User: The target is an ABM domain-containing protein from Pseudomonadota, possibly a single domain of it.

Target sequence: MFVLLVELQADQGRSEELESLLRSLVALAEHEPGTLFYAVQRPQVETDTFVLYEYYEDKAAWETHMNSEPVQNKIKCFESLLKVSPKIIFHDVVSATAISNGPRT

Starting minibinder: GSKTVREIVRERFEEVRKALQEYKALGLPAKDELFVRAMDVYFEVARILRKQDASEEVKEEAYQRFRAILKEINQ

Backbone model:
């Protein structure tokens, strides 16, 4: 399993546009083979910050996601919406419950 | 100061390309660190180009340099 956390900070007044872009990424991820879980959430006390949890079968699945034309086009859109560069942290999984393709996905 | 926006774009991405070539020369695989570094450079360059009111052509050149580096990291 290949896992990363992404933190995005919307530029002033751009958080609704950023949220819309992120919702479209979730919609894309829903149909991507090898994408196990793709979640966008916000810290409860901050209005311009979004945090993504991205779980893939393996690194090749993540590379396929990153190299796809729809995702690449959205990265280009991020450059005008963000206050700062994305914060990206790759993780080793220490322990996890099973991720199912069943009734919860 | 005296550098053009195109020179700034070129210099910033050359730093990432040099790091990638060093990894390849040593037989080391491209690291996730190089991906993060390439992303940081792209966003830094994009901010500079917006501040300088750069043309769309220059902005597109920067994006294409970023894409090229991402492809090289994947080998």
């Amino acid at each position: 399993m290949f896992v990363l956390l992404v933190e995005l900070q919307a530029d002033q007044g751009r958080s609704e546009e950023l949220e819309s872009l992120l919702r479209s990424l979730v919609a894309l991820a829903e149909h991507e083979p090898g994408t196990l879980f793709y979640a966008v959430q916000r810290p409860q006390v901050e209005t311009d910050t979004f945090v993504l949890y991205e779980y893939y079968e393996d690194k090749a699945a993540w590379e396929t996601h990153m190299n796809s034309e729809p995702v690449q086009n959205k990265i280009k859109c991020f450059e005008s919406l963000l206050k700062v560069s994305p914060k990206i942290i790759f993780h080793d999984v220490v322990s996890a419950t099973a991720i199912s393709n069943g009734p919860r996905t | 100061g005296s550098k053009t926006v195109r020179e700034i774009v070129r210099e910033r991405f050359e730093e990432v390309r040099k790091a990638l070539q060093e990894y390849k020369a040593l037989g080391l695989p491209a690291k996730d660190e190089l991906f993060v570094r390439a992303m940081d450079v792209y966003f830094e360059v994009a901010r500079i180009l917006r501040k300088q009111d750069a043309s769309e052509e220059v902005k597109e050149e920067a994006y294409q340099r970023f894409r090229a580096i991402l492809k090289e990291i994947n080998q």

How does the design sit?

Advisor: It presents helices 2 and 3. On helix 2, binder F35, V36, M39 and F43 cover a largely hydrophobic target surface that includes W62, M66, I75, F78, P86, I88 and F90. Around it, binder D32, R50, E60 and R67 form salt bridges with target K59, E79, K76 and E69, respectively. Every structure and binding outcome here is computed, with no affinity measurement behind it. Each trial is compared with the incumbent, the best design so far.

User: What does R50→V do, on the binder's helix 2?

Advisor: It is predicted to weaken binding. Arginine formed a salt bridge with target E79 and a hydrogen bond to its backbone. The variant has no reliable pose, but a short, nonpolar valine presumably cannot replace that polar reach.

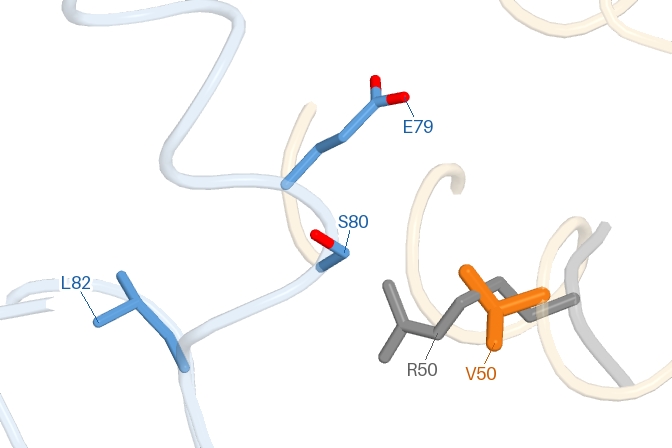
R50→V is shown near target E79, S80 and L82, with the old side chain gray, the new one orange and target residues blue. Each close-up shows one of several predicted models, with close polar atoms joined by dashes; a bond that most other predictions lack is treated as absent in the text.

User: And M39→F, in the middle of that helix?

Advisor: Predicted binding is essentially unchanged. Methionine lay against target I75 and P86; the ring meets M66, I75 and I88. Contacts slip elsewhere, including binder F66 against target I75, so this looks like an even trade.

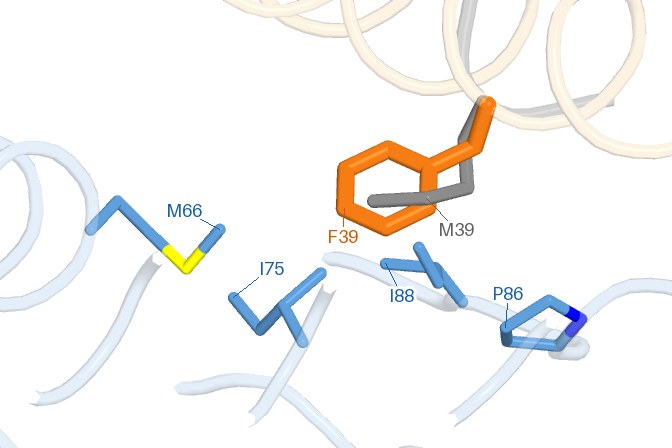
M39→F is shown with target M66, I75, P86 and I88.

User: What about D32→N, F43→L and F66→V together?

Advisor: That design ranks worse and cannot be placed with confidence. It removes the charge paired with target K59, the ring nestled among target F78, L82 and P86, and the ring against target I75. Any of these losses could matter.

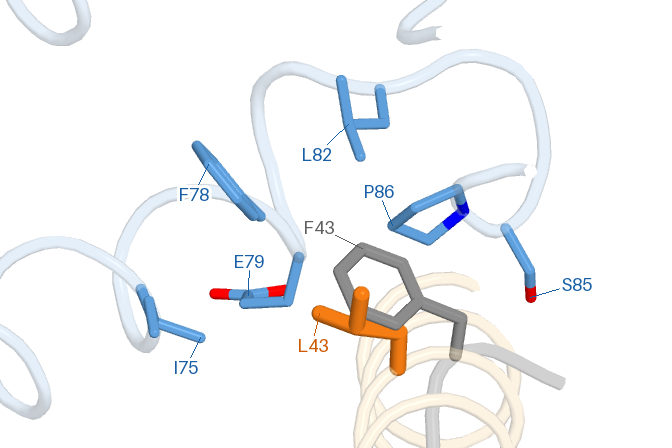
F43→L is shown with target I75, F78, E79, L82, S85 and P86.

User: How does V36→I fare on helix 2?

Advisor: It ranks level with the incumbent. Valine touched target I88 and F90, while isoleucine keeps only F90. The extra carbon seems to buy no useful packing.

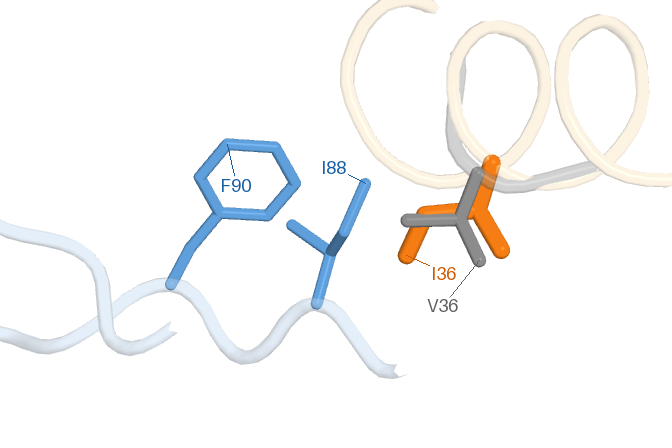
V36→I is shown beside target I88 and F90.

User: Suppose F35→Y, Q52→P and Y63→R are combined?

Advisor: The result scores far below the incumbent, with no trustworthy pose. Binder F35 had rested on target W62, M66 and F90, and binder Y63 on target K76. Binder Q52 had no stable contact, but proline lacks the backbone NH that helices use and may distort helix 2. That is a suspicion, since the changes came together.

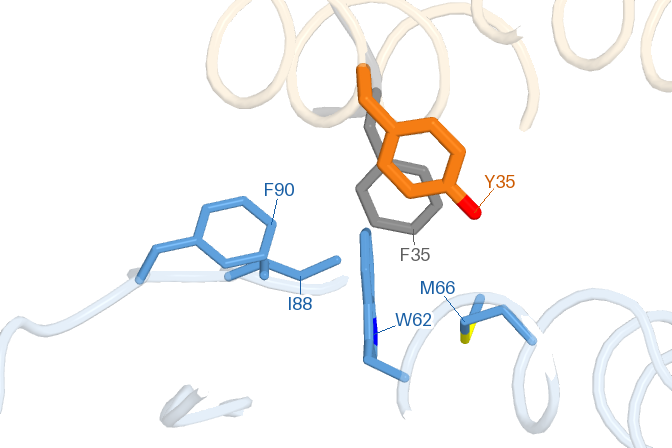
F35→Y is shown with target W62, M66, I88 and F90.

User: And V45→L and K51→T with Y63→R?

Advisor: Predicted binding stays about the same. Binder positions 45 and 51 make no lasting target contact. Binder R63 gives up tyrosine's hydrogen bond to the target Q72 backbone and pairs with target E79, while binder R50 and E60 lose their salt bridges. Arginine is thus tolerated in this company, making it a less likely cause of the previous drop.

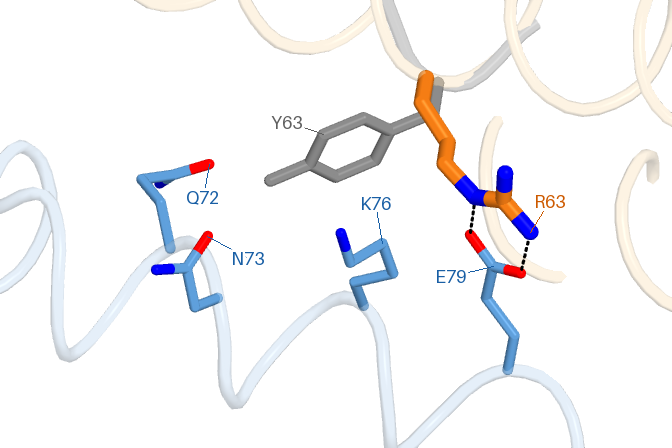
Y63→R is shown with target Q72, N73, K76 and E79.

User: What happens with E44→L, on helix 2?

Advisor: The ranking hardly moves. Glutamate only grazed target S85, and leucine finds no steady partner, so the position appears peripheral.

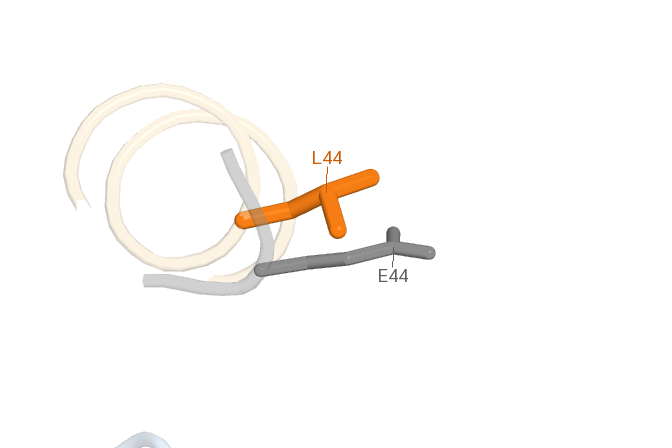
E44→L is shown with no target residue close enough to draw.

User: How about F35→Y, M39→F and Y63→H?

Advisor: This is expected to be a much stronger binder and becomes the incumbent, carrying all three forward. Binder Y35 keeps its packing on target W62, M66 and F90, and its hydroxyl adds a hydrogen bond to target E63. Binder F39 again meets target M66, I75 and I88. Binder H63, smaller than tyrosine, hydrogen-bonds to both the backbone and side chain of target Q72 while still lying against K76. Since F39 alone was neutral, the new polar contacts are plausible contributors, but neither is isolated.

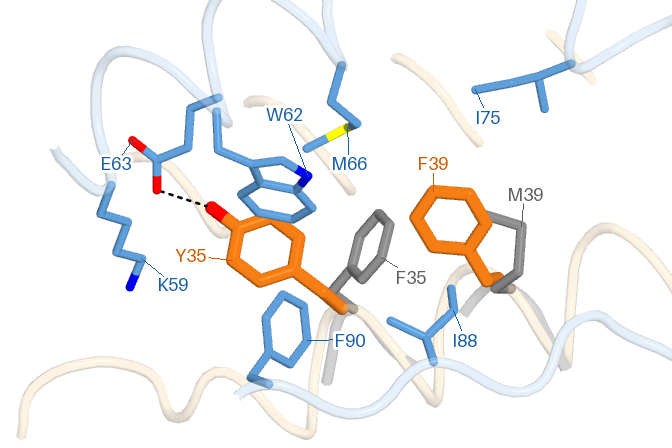
F35→Y and M39→F are shown with target K59, W62, E63, M66, I75, I88 and F90.

User: What follows from A46→V, R47→E and L70→Q?

Advisor: Predicted binding is sharply reduced. Binder position 46 still touches target E79. Binder R47 had skimmed that acid, which the new glutamate may repel. On helix 3, binder position 70 trades hydrophobic packing on target M66 for a hydrogen bond to Q72. The blame cannot be divided among them.

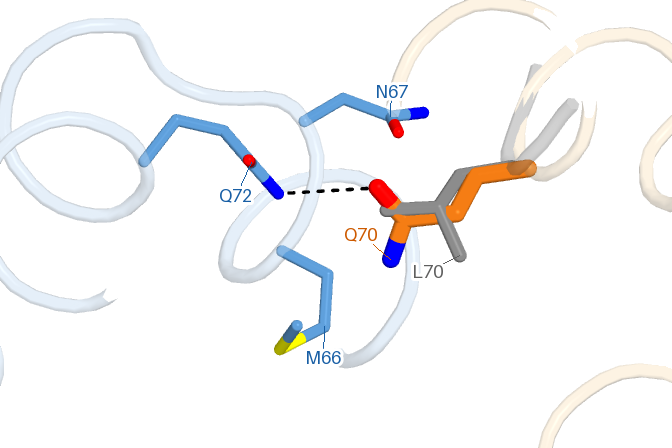
L70→Q is shown with target M66, N67 and Q72.

User: And F43→V, E44→Q and R50→Y, all on helix 2?

Advisor: They rank far worse, leaving the pose uncertain. Valine probably cannot fill the space binder F43 occupied among target I75, F78, L82 and P86, and tyrosine lacks arginine's charge opposite target E79. Binder position 44 looked peripheral earlier, so the other two are likelier causes.

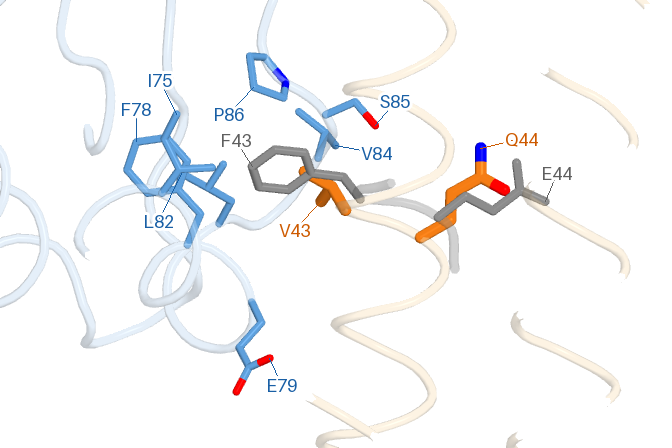
F43→V and E44→Q are shown with target I75, F78, E79, L82, V84, S85 and P86.

User: What does L70→F do alone?

Advisor: It leaves predicted binding about where it was. The ring keeps leucine's contact with target M66 and reaches W62, but binder F43 loses target I75. Either hydrophobic side chain seems acceptable.

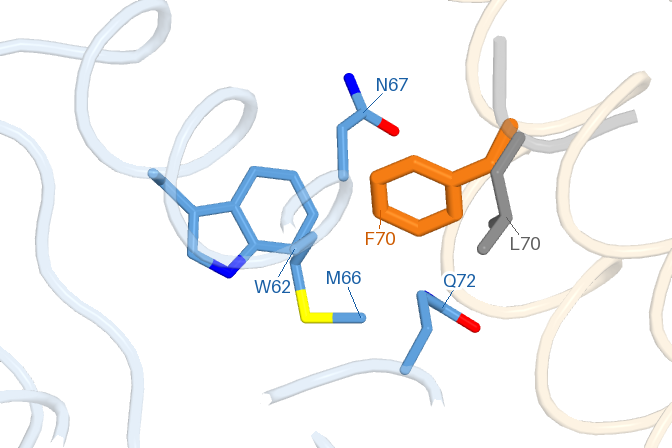
L70→F is shown with target W62, M66, N67 and Q72.

User: And V9→I, on helix 1?

Advisor: The design scores on a par with the incumbent. Neither side chain engages the target, so this conservative change has little to act on.

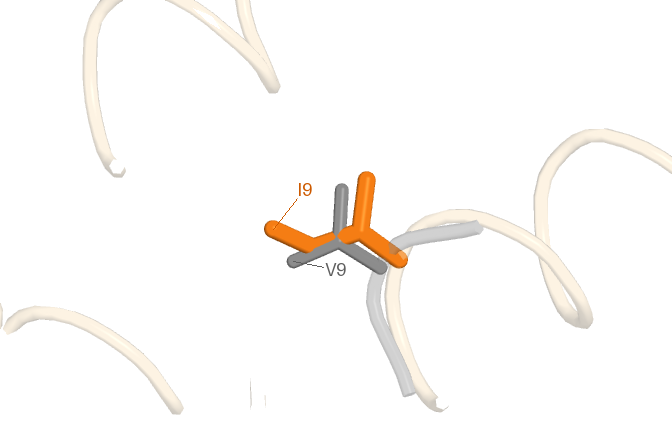
V9→I is shown with no target residue near enough to draw.

User: How does R67→L turn out on helix 3?

Advisor: It is expected to be a weaker binder. Leucine still leans on target Q72 but loses the salt bridge to target E69 and the hydrogen bond to the target N67 backbone. Binder H63 also loses its bond to the target Q72 backbone. Packing alone appears insufficient at this polar edge.

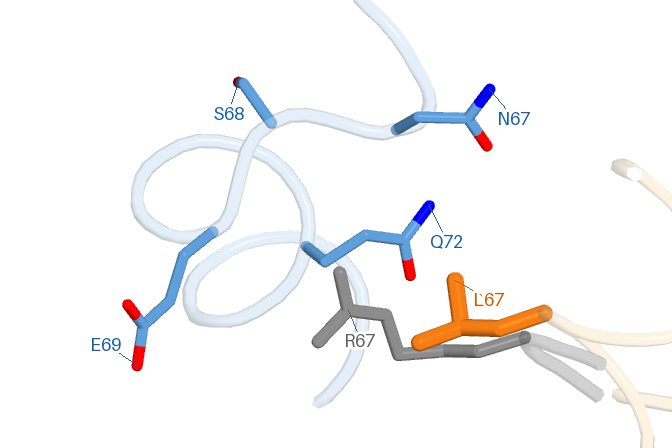
R67→L is shown with target N67, S68, E69 and Q72.

User: What about D32→N, F66→Y and R67→G?

Advisor: Together they are predicted to weaken binding. Binder N32 hydrogen-bonds to target K59 in place of the salt bridge, and binder position 66 only brushes the target with either ring. Glycine abandons arginine's contacts and may loosen helix 3. That fits the previous trial, though binder Y35 and F39 also lose some packing.

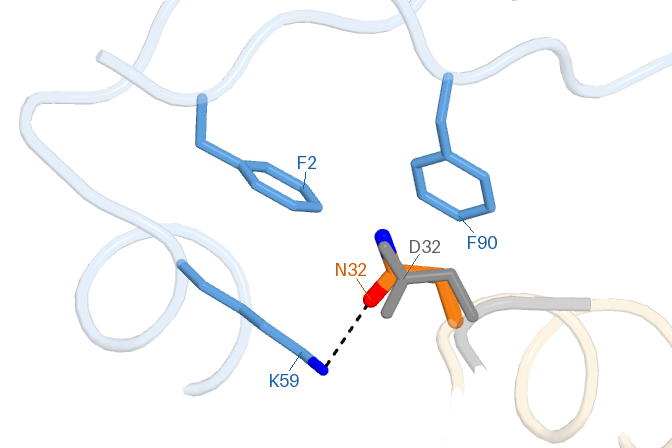
D32→N is shown with target F2, K59 and F90.

User: And N74→S, near the binder's C-terminus?

Advisor: Predicted binding is improved, and S74 joins the incumbent. Both side chains rest against target E63. Elsewhere, binder R50 regains a hydrogen bond to the target E79 backbone, while binder R67 loses one to target N67. These contacts do not clearly explain the gain.

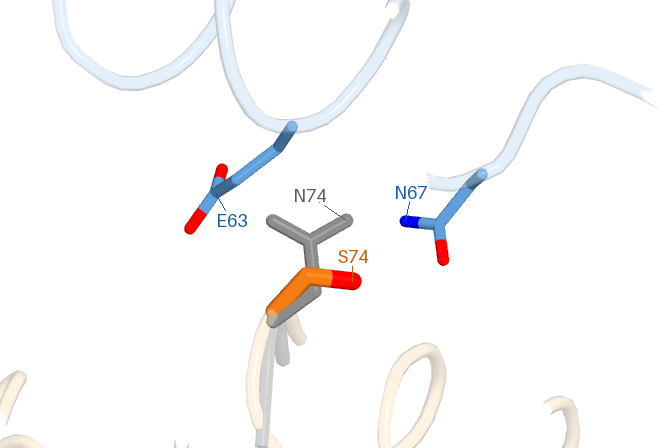
N74→S is shown with target E63 and N67.

User: What does Y42→E do on helix 2?

Advisor: It scores below the incumbent. Tyrosine only brushed target I75, K76 and E79, and glutamate holds no steady contact. Neighbouring binder F43 loses target I75, F78 and P86, suggesting that the tyrosine helps seat it.

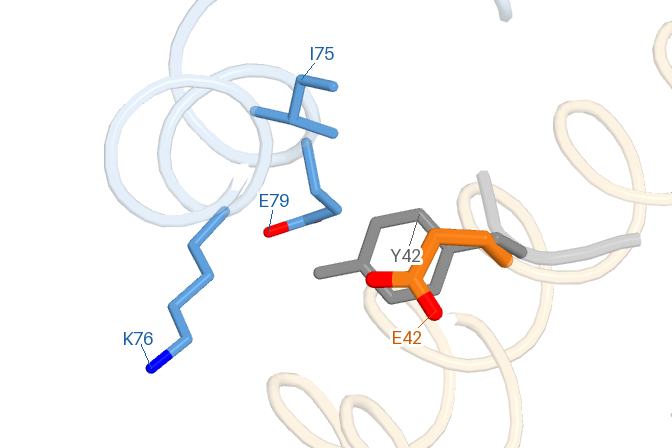
Y42→E is shown with target I75, K76 and E79.

User: And the opposite charge, Y42→K?

Advisor: That ranks worse too. Lysine packs on target I75 and forms a salt bridge with E79, yet binder Y35 loses target M66 and binder F43 loses I75. With both charges disfavored, the ring's support of nearby packing probably matters more than an added ion pair.

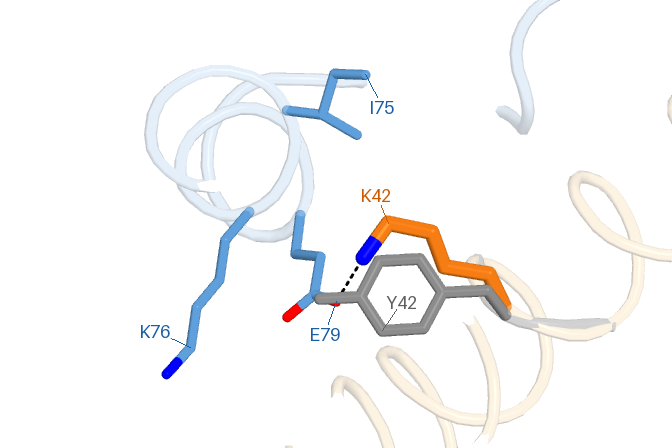
Y42→K is shown with target I75, K76 and E79.

User: How do D32→L, F43→Y and S74→G fare?

Advisor: Predicted binding is roughly unchanged. Binder L32 replaces the salt bridge with packing on target F2 and K59, keeping F90. Binder Y43 retains much of the ring's packing and hydrogen-bonds to the target I75 backbone, while binder G74 scarcely reaches target E63. Gains and losses may cancel, and none of these changes is kept.

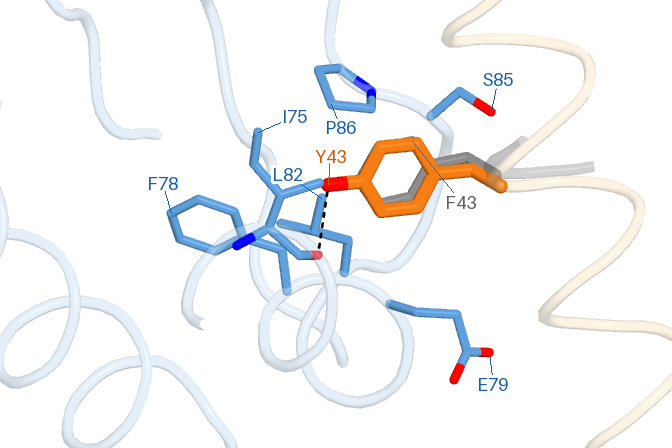
F43→Y is shown with target I75, F78, E79, L82, S85 and P86.

User: Which design is best overall?

Advisor: The one carrying F35→Y, M39→F, Y63→H and N74→S. It ranks far better than the start and has a confidently modelled interface.

Final sequence: GSKTVREIVRERFEEVRKALQEYKALGLPAKDELYVRAFDVYFEVARILRKQDASEEVKEEAHQRFRAILKEISQ

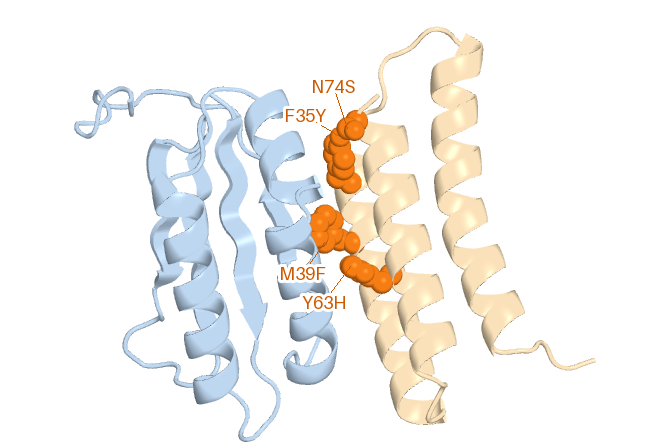
The final complex is shown with the target pale blue, the binder pale orange and side chains that differ from the start as orange spheres.

User: What does this target want from a binder?

Advisor: The predictions favor a hydrophobic, largely aromatic face on helix 2. Binder Y35 covers target W62, M66 and F90 while bonding to E63, V36 and F39 continue across target I88 and I75, and a ring at binder 43 sits by target F78, L82 and P86. Binder Y42 seems to support this face, and leucine or phenylalanine at binder 70 covers target M66.

Around the rim, they favor polar partners: binder R50 for target E79, R67 for target E69, and H63 for target Q72, though histidine's benefit appears only in combination. Binder D32 and E60 pair with target K59 and K76 but look less critical, and serine is preferred to asparagine at binder 74.

The predictions argue against replacing binder R50 or R67 with nonpolar residues, or putting a charge at 42. Less certainly, because they come only in groups, they disfavor a smaller side chain at binder 43, proline within helix 2, and an acid at 47 combined with a polar residue at 70.